Substitutions in a nanobody against a bacterial thioesterase domain-containing protein

The target was a bacterial thioesterase domain-containing protein: MARDDGRPAHEMFDRDQASRTLGIALVSAGAGAAVARMRVTADMVNGHGMTHGGYVFLLADTAFALACNAAGPVTVAAGADITFLRPSTEGDELVATAAERASSGRSGVYDVTVTRDGDVIAEFRGRSRVISPGRPA

The starting nanobody, numbered sequentially along its chain: QVQLQESGGGLVQPGGSLRLSCAASGSISSFDEMGWYRQAPGKQRELVAAIFRGGNILYADSVKGRFTISRDNAKNTVYLQMNSLKPEDTAVYYCTALNREKRKRYWGQGTQVTVSS

Co-folded model of the target and the binder:
């Protein structure tokens, strides 16, 4: 049986004004996993010339949301944490890779790794909660 | 220190098949992700397929139904079976592996796939 190829995540992303404004692109989404990317612009850097952490968080959060909504059930963030490991600067291409780590009932845990050209710059863990069943099969 | 070695690329006619292999110098069960990206001349590197530690799999929309990613933990190898190949699949294919604990994404050297009459 073929699995749904992430259509619910694509539909959700099409309505995501925050991500569109920042130039976040959906690369791929499927049940329990997603990849998103973002180029760091001049408007995203702080007073030290480094990407403001909130933009890195939002990219990771977007990948997390795509991963947990790709199978269909409406799922929201119940909490998240991020660790910033390396700075990034204007012009860098950031890639966020999200994957489900565990699930129990309506709750899930997802790891998101943000990389730049092969280097990990941030690690994010999201806790998700299903709030509505997806569409009937 | 992880090394990834791709093989299986080559020239093939449209509609043909190829199987790419990527051998890793360490246990692939320790990676959070293994997969394949490709880059055609003048284009950005793009995801082709990925398999994650938990068994989740992603494919690019352009290859769904034609390509299959798999892994053999005993041989420390990940595979990409490519069927129904099209000229637009022509690219250098790169194996990649992500280790979250070591905070590193590794890349192979790439293998050329050319789909041409």
């Amino acid at each position: 049986m073929a699995r749904d190829d992430g259509r619910p995540a694509h539909e959700m992303f099409d309505r995501d004004q925050a991500s569109r404004t920042l130039g976040i692109a959906l690369v791929s989404a499927g049940a329990g996993a997603a990849v998103a990317r973002m180029r760091v612009t001049a408007d995203m850097v702080n007073g030290h010339g480094m990407t403001h952490g909130g933009y890195v968080f939002l990219l990771a959060d977007t990948a997390f949301a795509l991963a947990c909504n790709a199978a269909g059930p409406v799922t929201v963030a119940a909490g998240a944490d991020i660790t910033f490991l390396r700075p990034s600067t204007e012009g860098d291409e950031l890639v966020a890779t999200a994957a489900e780590r565990a699930s129990s009932g309506r709750s899930g845990v997802y790891d998101v790794t943000v990389t730049r050209d092969g280097d990990v710059i941030a690690e994010f863990r999201g806790r998700s909660r299903v709030i509505s069943p997806g569409r009937p099969a | 220190q992880v090394q990834l070695q791709e093989s299986g690329g080559g020239l093939v006619q449209p509609g043909g098949s190829l199987r790419l292999s990527c051998a890793a110098s360490g246990s692939i069960s320790s990676f959070d992700e293994m997969g394949w990206y490709r880059q055609a001349p003048g284009k950005q590197r793009e995801l082709v397929a990925a398999i994650f530690r938990g068994g989740n799999i992603l494919y690019a929309d352009s290859v769904k139904g034609r390509f299959t990613i798999s892994r053999d933990n005993a041989k420390n190898t990940v595979y990409l079976q490519m069927n129904s190949l099209k000229p637009e699949d022509t690219a250098v294919y790169y194996c990649t592996a992500l280790n979250r604990e070591k905070r590193k994404r590794y890349w192979g050297q790439g293998t050329q796939v050319t789909v041409s009459s």

All structures and binding outcomes here were computed, and none was measured.

1. E33D was expected to improve binding over the starting design. In CDR1, both the old glutamate and the shorter aspartate only grazed target T97, while the neighbouring binder D32 lost its salt bridge to target R101. These contacts did not explain the gain. The candidate became the reference, the design on which further substitutions were made and judged.

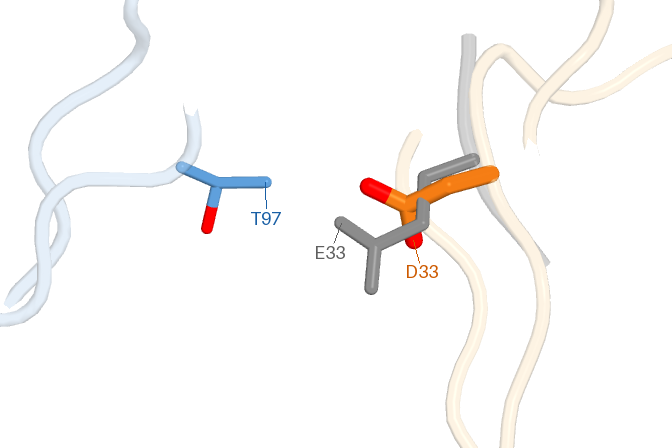
E33D near target T97, with the old side chain in gray, the new one in orange and target residues in blue. Only one of the repeated predictions is pictured each time, with dashes for its possible hydrogen bonds; the discussion ignores those that don't recur across predictions.

2. According to the prediction, K104T made the binder worse at holding the target. The CDR3 lysine had formed a salt bridge with target D119, whereas the short, neutral threonine only brushed target G118 and V120. Losing the charge pair was the likely cost, and K104 stayed.

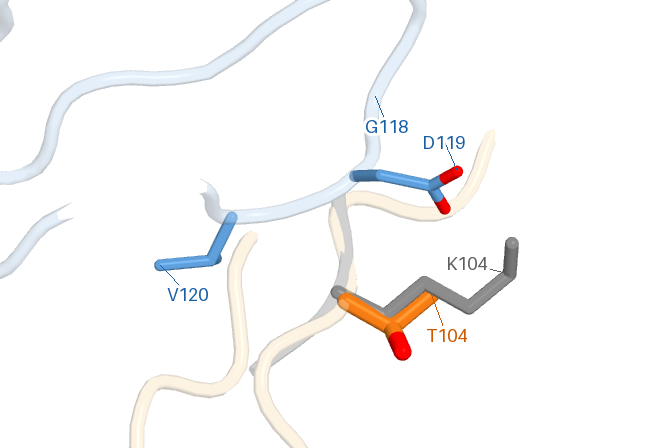
K104T with target G118, D119 and V120.

3. The N56D/R100Q variant was predicted to engage the target far less strongly than the reference did. In CDR2, N56 had hydrogen-bonded to the backbone of target A31 and rested against G32. In CDR3, R100 had formed salt bridges with target D111 and E123 and a hydrogen bond to T113. The candidate could not be placed reliably and was dropped. Removing a positive charge from an acidic patch was a plausible cause, although N56D may have contributed.

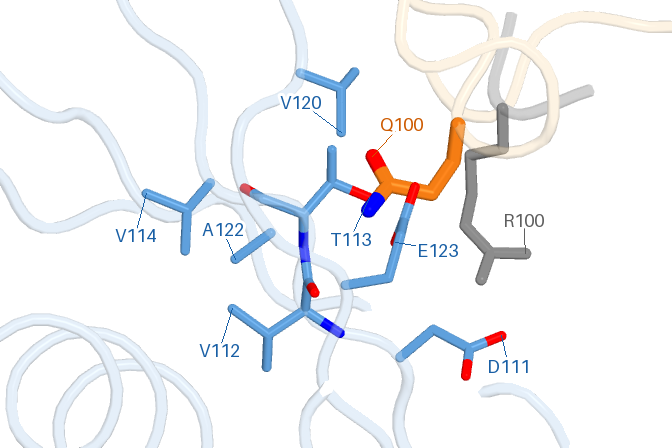
R100Q laid onto the reference pose, near target D111, T113 and E123.

4. F52A was expected to weaken binding greatly. The CDR2 phenylalanine had lain across target A33, T97 and A99, small strand residues that leave room for a broad ring. With alanine, no dependable binding pose emerged. A methyl group probably could not cover that surface, and F52 was kept.

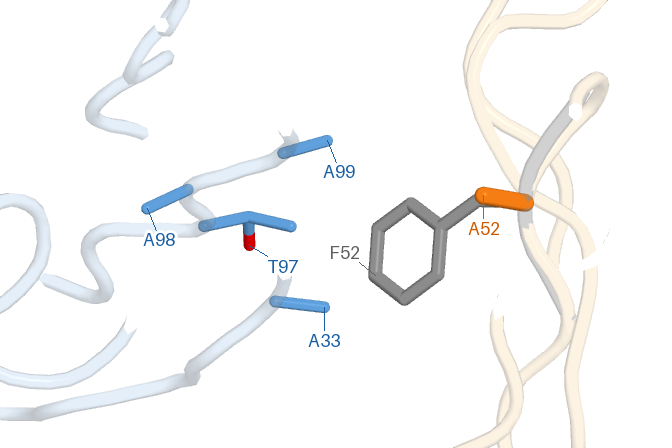
F52A laid onto the reference pose, with target A33, T97, A98 and A99.

5. In the prediction, F52L/R103Y left the binder far worse at holding the target. Besides replacing the ring over target A33, T97 and A99, it changed a CDR3 arginine that had leaned on target L85 and V120 and shared a backbone hydrogen bond with V120. The candidate's placement was uncertain, and neither substitution could be blamed alone. Both were discarded.

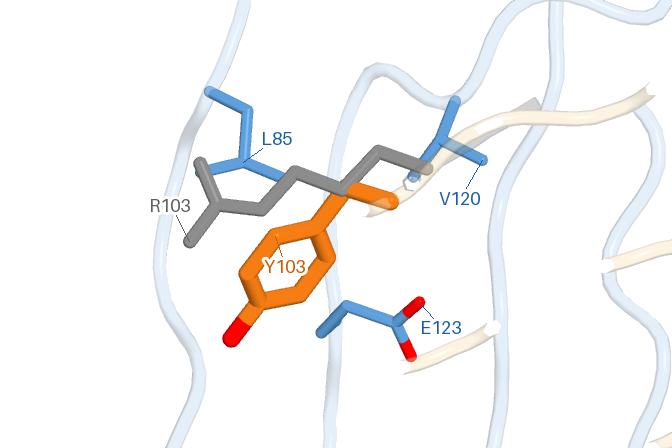
R103Y with target L85, V120 and E123.

6. The R100N/K104T variant, as modelled, engaged the target much less strongly than the reference did. Neutral residues replaced the CDR3 charges that had paired with target D111 and E123 (from binder R100) and with target D119 (from binder K104). No reliable pose was found, and the pair was dropped. K104T alone had cost less, which suggested that R100N added to the damage.

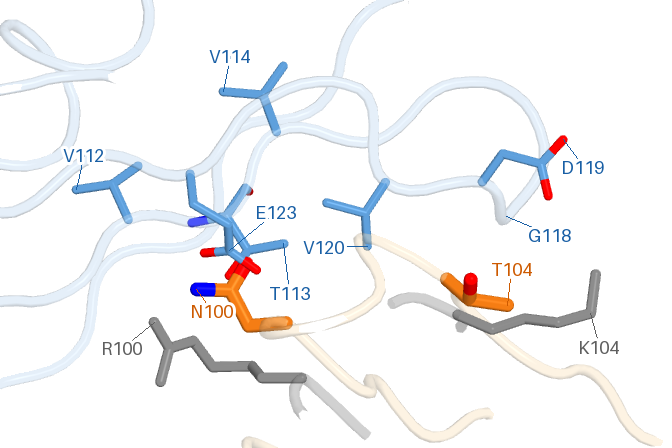
R100N/K104T laid onto the reference pose, near target T113, D119 and E123.

7. Y59T/L98I was expected to weaken binding sharply. The backbone of CDR2 Y59 had hydrogen-bonded to target S28, and CDR3 L98 had sat against target T113. Both replacements branch close to the backbone, which might have disturbed the local geometry, but without a trustworthy pose this remained a guess. The reference was unchanged.

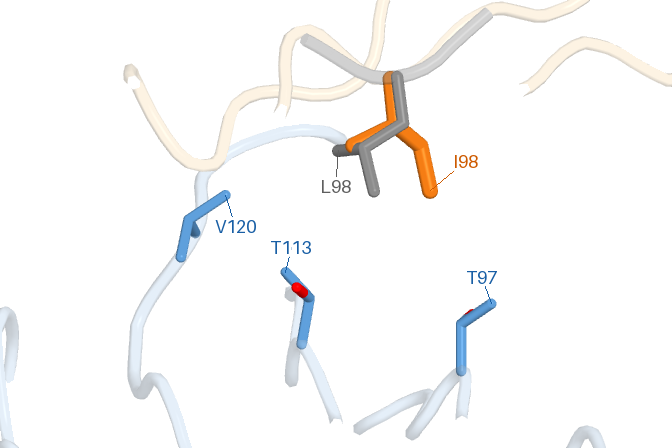
L98I laid onto the reference pose, with target T97, T113 and V120.

8. By the prediction, Y59F/R103N made the binder much worse at holding the target. Binder F59 kept the backbone hydrogen bond to target S28. Binder N103 still touched target L85 and V120 but lost the backbone bond to V120. That bond, the arginine's charge or the tyrosine's hydroxyl could have mattered, though the modest change in contacts did not readily explain so large a drop. Neither substitution was kept.

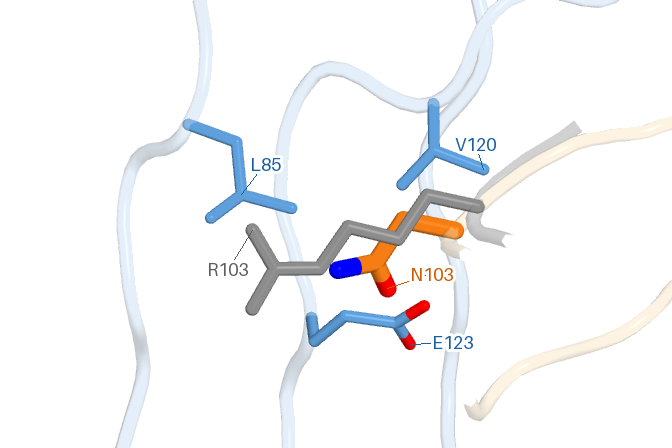
R103N with target L85, V120 and E123.

9. The G54R/R103H variant was predicted to engage the target more strongly than the reference did. CDR2 G54 had made no lasting contact, whereas arginine formed a salt bridge with target E100, lay against target R101 and hydrogen-bonded to its backbone. Binder H103 kept the contact with target L85 and traded those with V120 for packing and a hydrogen bond at E123. Framework L47 also came to rest on target V35. The new polar contacts with acidic residues plausibly helped, though neither substitution was tested alone. This candidate became the reference.

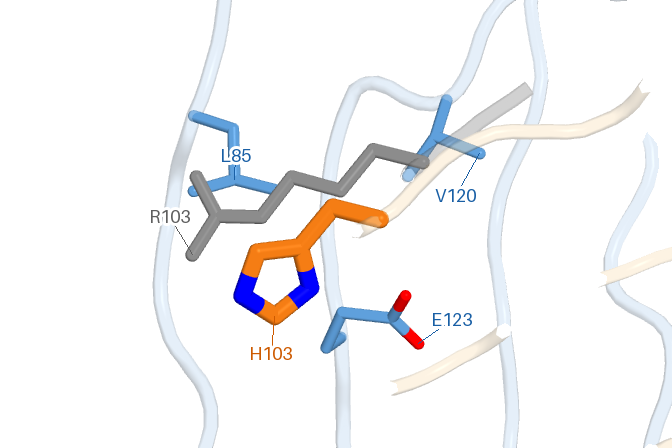
R103H with target L85, V120 and E123.

10. D33V/R100D was expected to weaken binding severely. Binder D33 had only skimmed target T97. Binder R100, although close to the like charge of target R125, had paired with target D111 and E123 and hydrogen-bonded to the F124 backbone. An aspartate there would probably be repelled by those acids, but the candidate had no reliable pose and the valine's share was unknown. It was set aside.

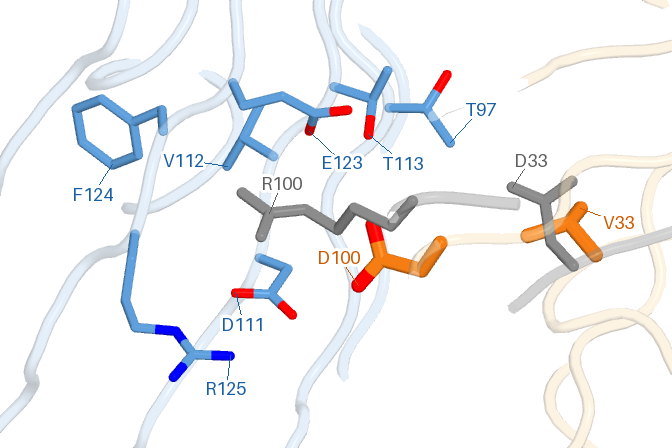
D33V/R100D with target T97, D111, E123 and R125.

11. According to the prediction, F52M/L58I made the binder far worse at holding the target. Binder M52 reached target A33 and A99 but no longer T97. Also in CDR2, L58 had covered target S28, A29, A33 and A34, and isoleucine exchanged S28 for V35. The salt bridge from binder R54 to target E100 disappeared as well. Both replacements were hydrophobic, so side-chain shape seemed to matter here. Neither was carried forward.

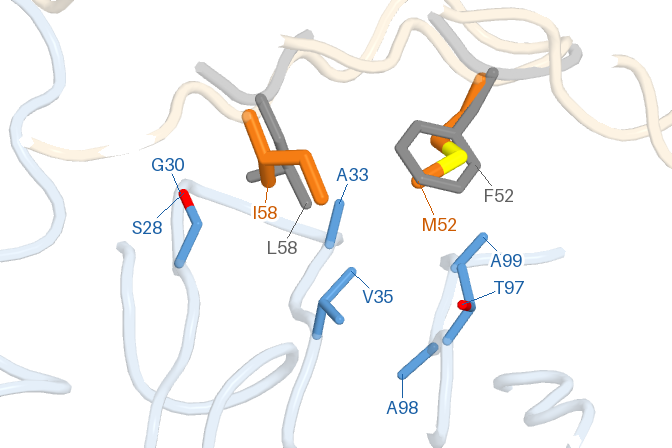
F52M/L58I with target S28, A33, V35, T97 and A99.

12. The F52N/L98S variant was computed to engage the target far less strongly than the reference did. Smaller polar groups replaced the ring over target A33, T97 and A99 and the leucine against target T113. No convincing pose remained, probably because nonpolar packing had been lost. This fitted the F52A result but did not establish a separate role for binder L98. The candidate was dropped.

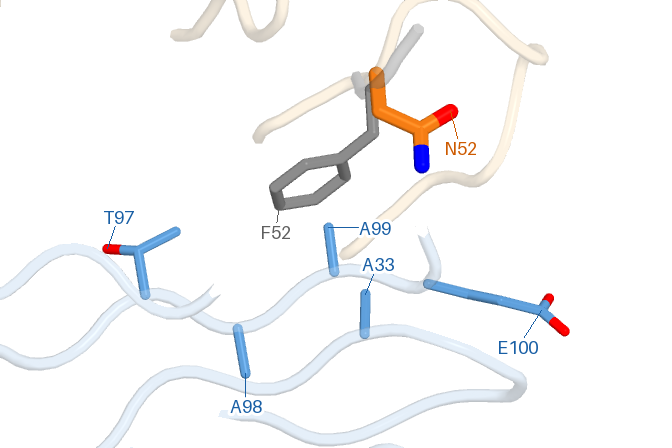
F52N laid onto the reference pose, near target A33, T97 and A99.

13. L58I/R100Y was expected to weaken binding greatly. It changed both the leucine over target S28, A29, A33 and A34 and the arginine paired with target D111 and E123. Tyrosine offers bulk but no positive charge for those acids. However, the pose was uncertain and L58I had already appeared in a poor candidate, so the cause could not be assigned. The reference stood.

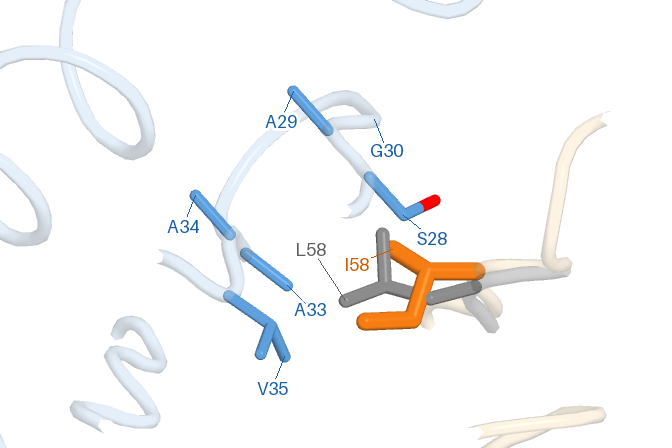
L58I with target S28, A29, A33 and A34.

14. In the prediction, M34L/N56T made the binder better at holding the target. CDR1 position 34 had no persistent target contact before or after. Binder T56 preserved the hydrogen bond to the target A31 backbone and settled against G30 and A33 in place of G32. Threonine's hydroxyl and methyl groups may have suited this stretch of small residues, although an effect of L34 within the nanobody was also possible. Both substitutions entered the reference.

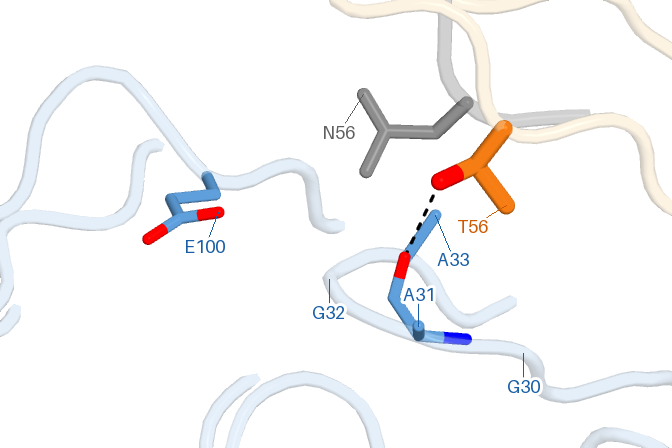
N56T with target G30, A31, G32 and A33.

15. The L58M variant, as modelled, engaged the target much less strongly than the reference did. Methionine touched the same target residues as leucine: S28, A29, A33 and A34. Elsewhere, binder L47 left target V35, and binder R100 swapped its hydrogen bond to target T113 for one to the F124 backbone, near the positive R125. The local contacts did not explain the loss, but the flexible methionine may have changed how the binder sat. L58 was retained.

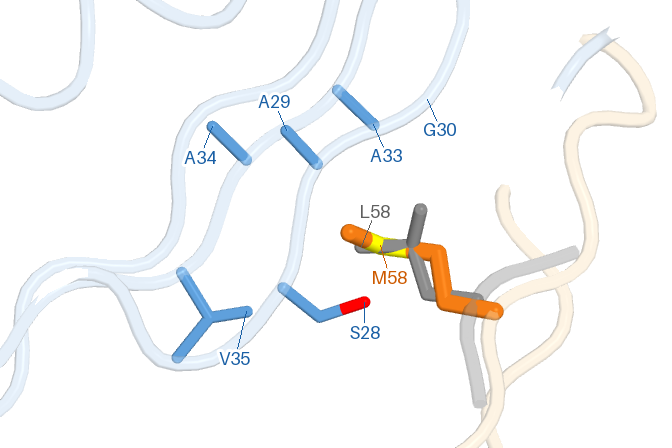
L58M with target S28, A29, A33, A34 and V35.

16. D33N/F52M was expected to weaken binding sharply. Binder D33 had made only glancing contact with target T97, while binder F52 had covered target A33, T97 and A99. The candidate could not be positioned with confidence and was discarded. Earlier results made the missing ring the likelier cause, although position 33 had also mattered despite its sparse contact.

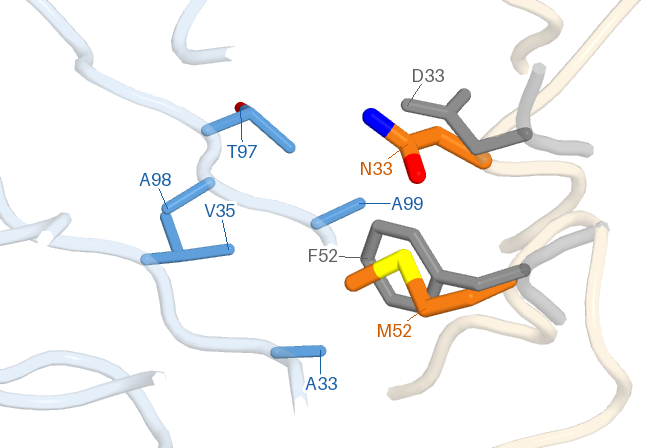
D33N/F52M with target A33, V35, T97 and A99.

17. According to the prediction, L58Q made the binder far worse at holding the target. Glutamine hydrogen-bonded to the backbone of target A29 and touched A29, G30 and A33, giving up S28 and A34. Binder R54 and Y59 lost their hydrogen bonds to target R101 and S28 respectively, and binder T56 came off target A33. The new bond, and another from binder R100 to the target F124 backbone, apparently could not offset a loosened CDR2. Leucine stayed.

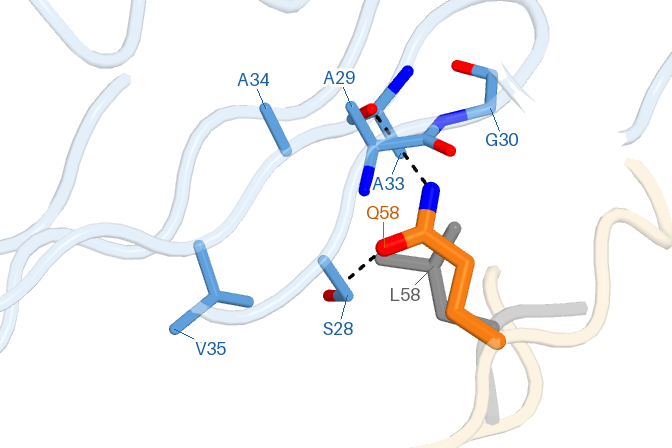
L58Q with target S28, A29, G30, A33 and A34.

18. The L58E/R105F variant was predicted to engage the target far less strongly than the reference did. Binder L58 had covered the patch around target A29 and A33, while CDR3 R105 had only lightly touched target T97, T115, G118 and V120. No reliable pose emerged. Placing a charge on a largely nonpolar patch was a likely penalty, though R105F was not tested separately. Neither substitution was kept.

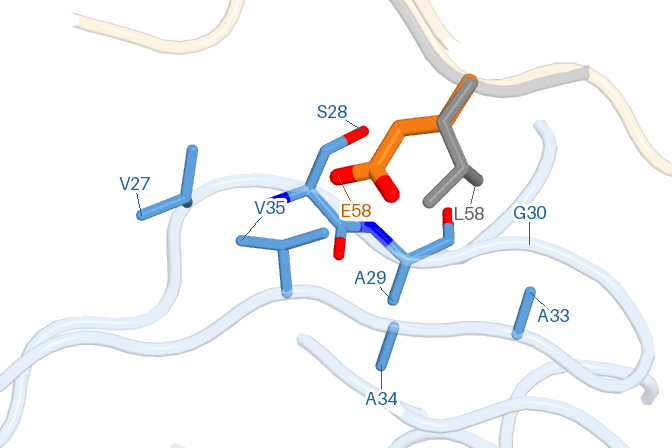
L58E laid onto the reference pose, near target S28, A29, A33 and A34.

The best design was candidate 14, carrying E33D/M34L/G54R/N56T/R103H. It had a confidently modelled interface and was predicted to bind far better than the starting nanobody.

Its sequence was: QVQLQESGGGLVQPGGSLRLSCAASGSISSFDDLGWYRQAPGKQRELVAAIFRRGTILYADSVKGRFTISRDNAKNTVYLQMNSLKPEDTAVYYCTALNREKHKRYWGQGTQVTVSS

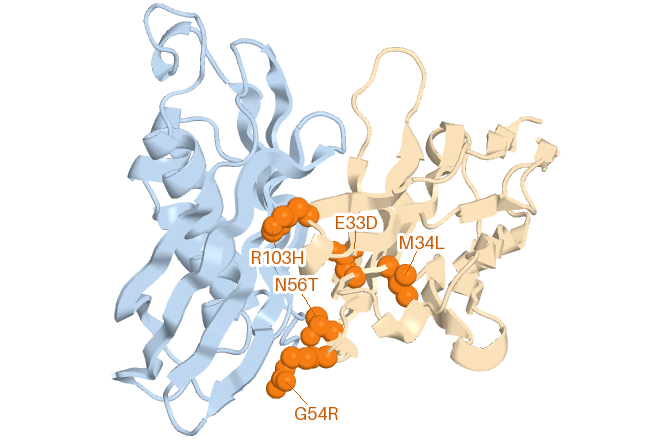
The whole final complex, with the target in pale blue, the binder in pale orange and side chains that differ from the start as orange spheres.

Against this target, the predictions favored closely fitting hydrophobic side chains in CDR2: F52 over target A33, T97 and A99, and L58 over target S28, A29, A33 and A34. These had the clearest support, because single substitutions at either position caused large predicted losses. Around them, the favored binder had T56 bonding to the backbone of target A31, Y59 bonding through its own backbone to target S28, and the long, positive R54 reaching target E100.

In CDR3, the predictions favored positive or hydrogen-bonding partners for the target's acids. In the final model, binder R100 lay against target D111, formed a salt bridge with E123 and hydrogen-bonded to T113. Every candidate replacing it fared far worse, though each carried a second substitution. Binder H103 met target L85, V120 and E123, and binder L98 covered target T113. Lysine was preferred to threonine at binder position 104, although its salt bridge was not among the final contacts, and aspartate was preferred to glutamate at CDR1 position 33 for no evident reason. The framework added contacts from Q44 to target E93, from L47 to target V27 and V35, and from W107 to target G118.

The predictions argued against removing the ring at binder position 52, putting a polar or differently shaped side chain at 58, and neutralizing or reversing the charge at 100. They favored keeping those anchors intact and varying the positions around them.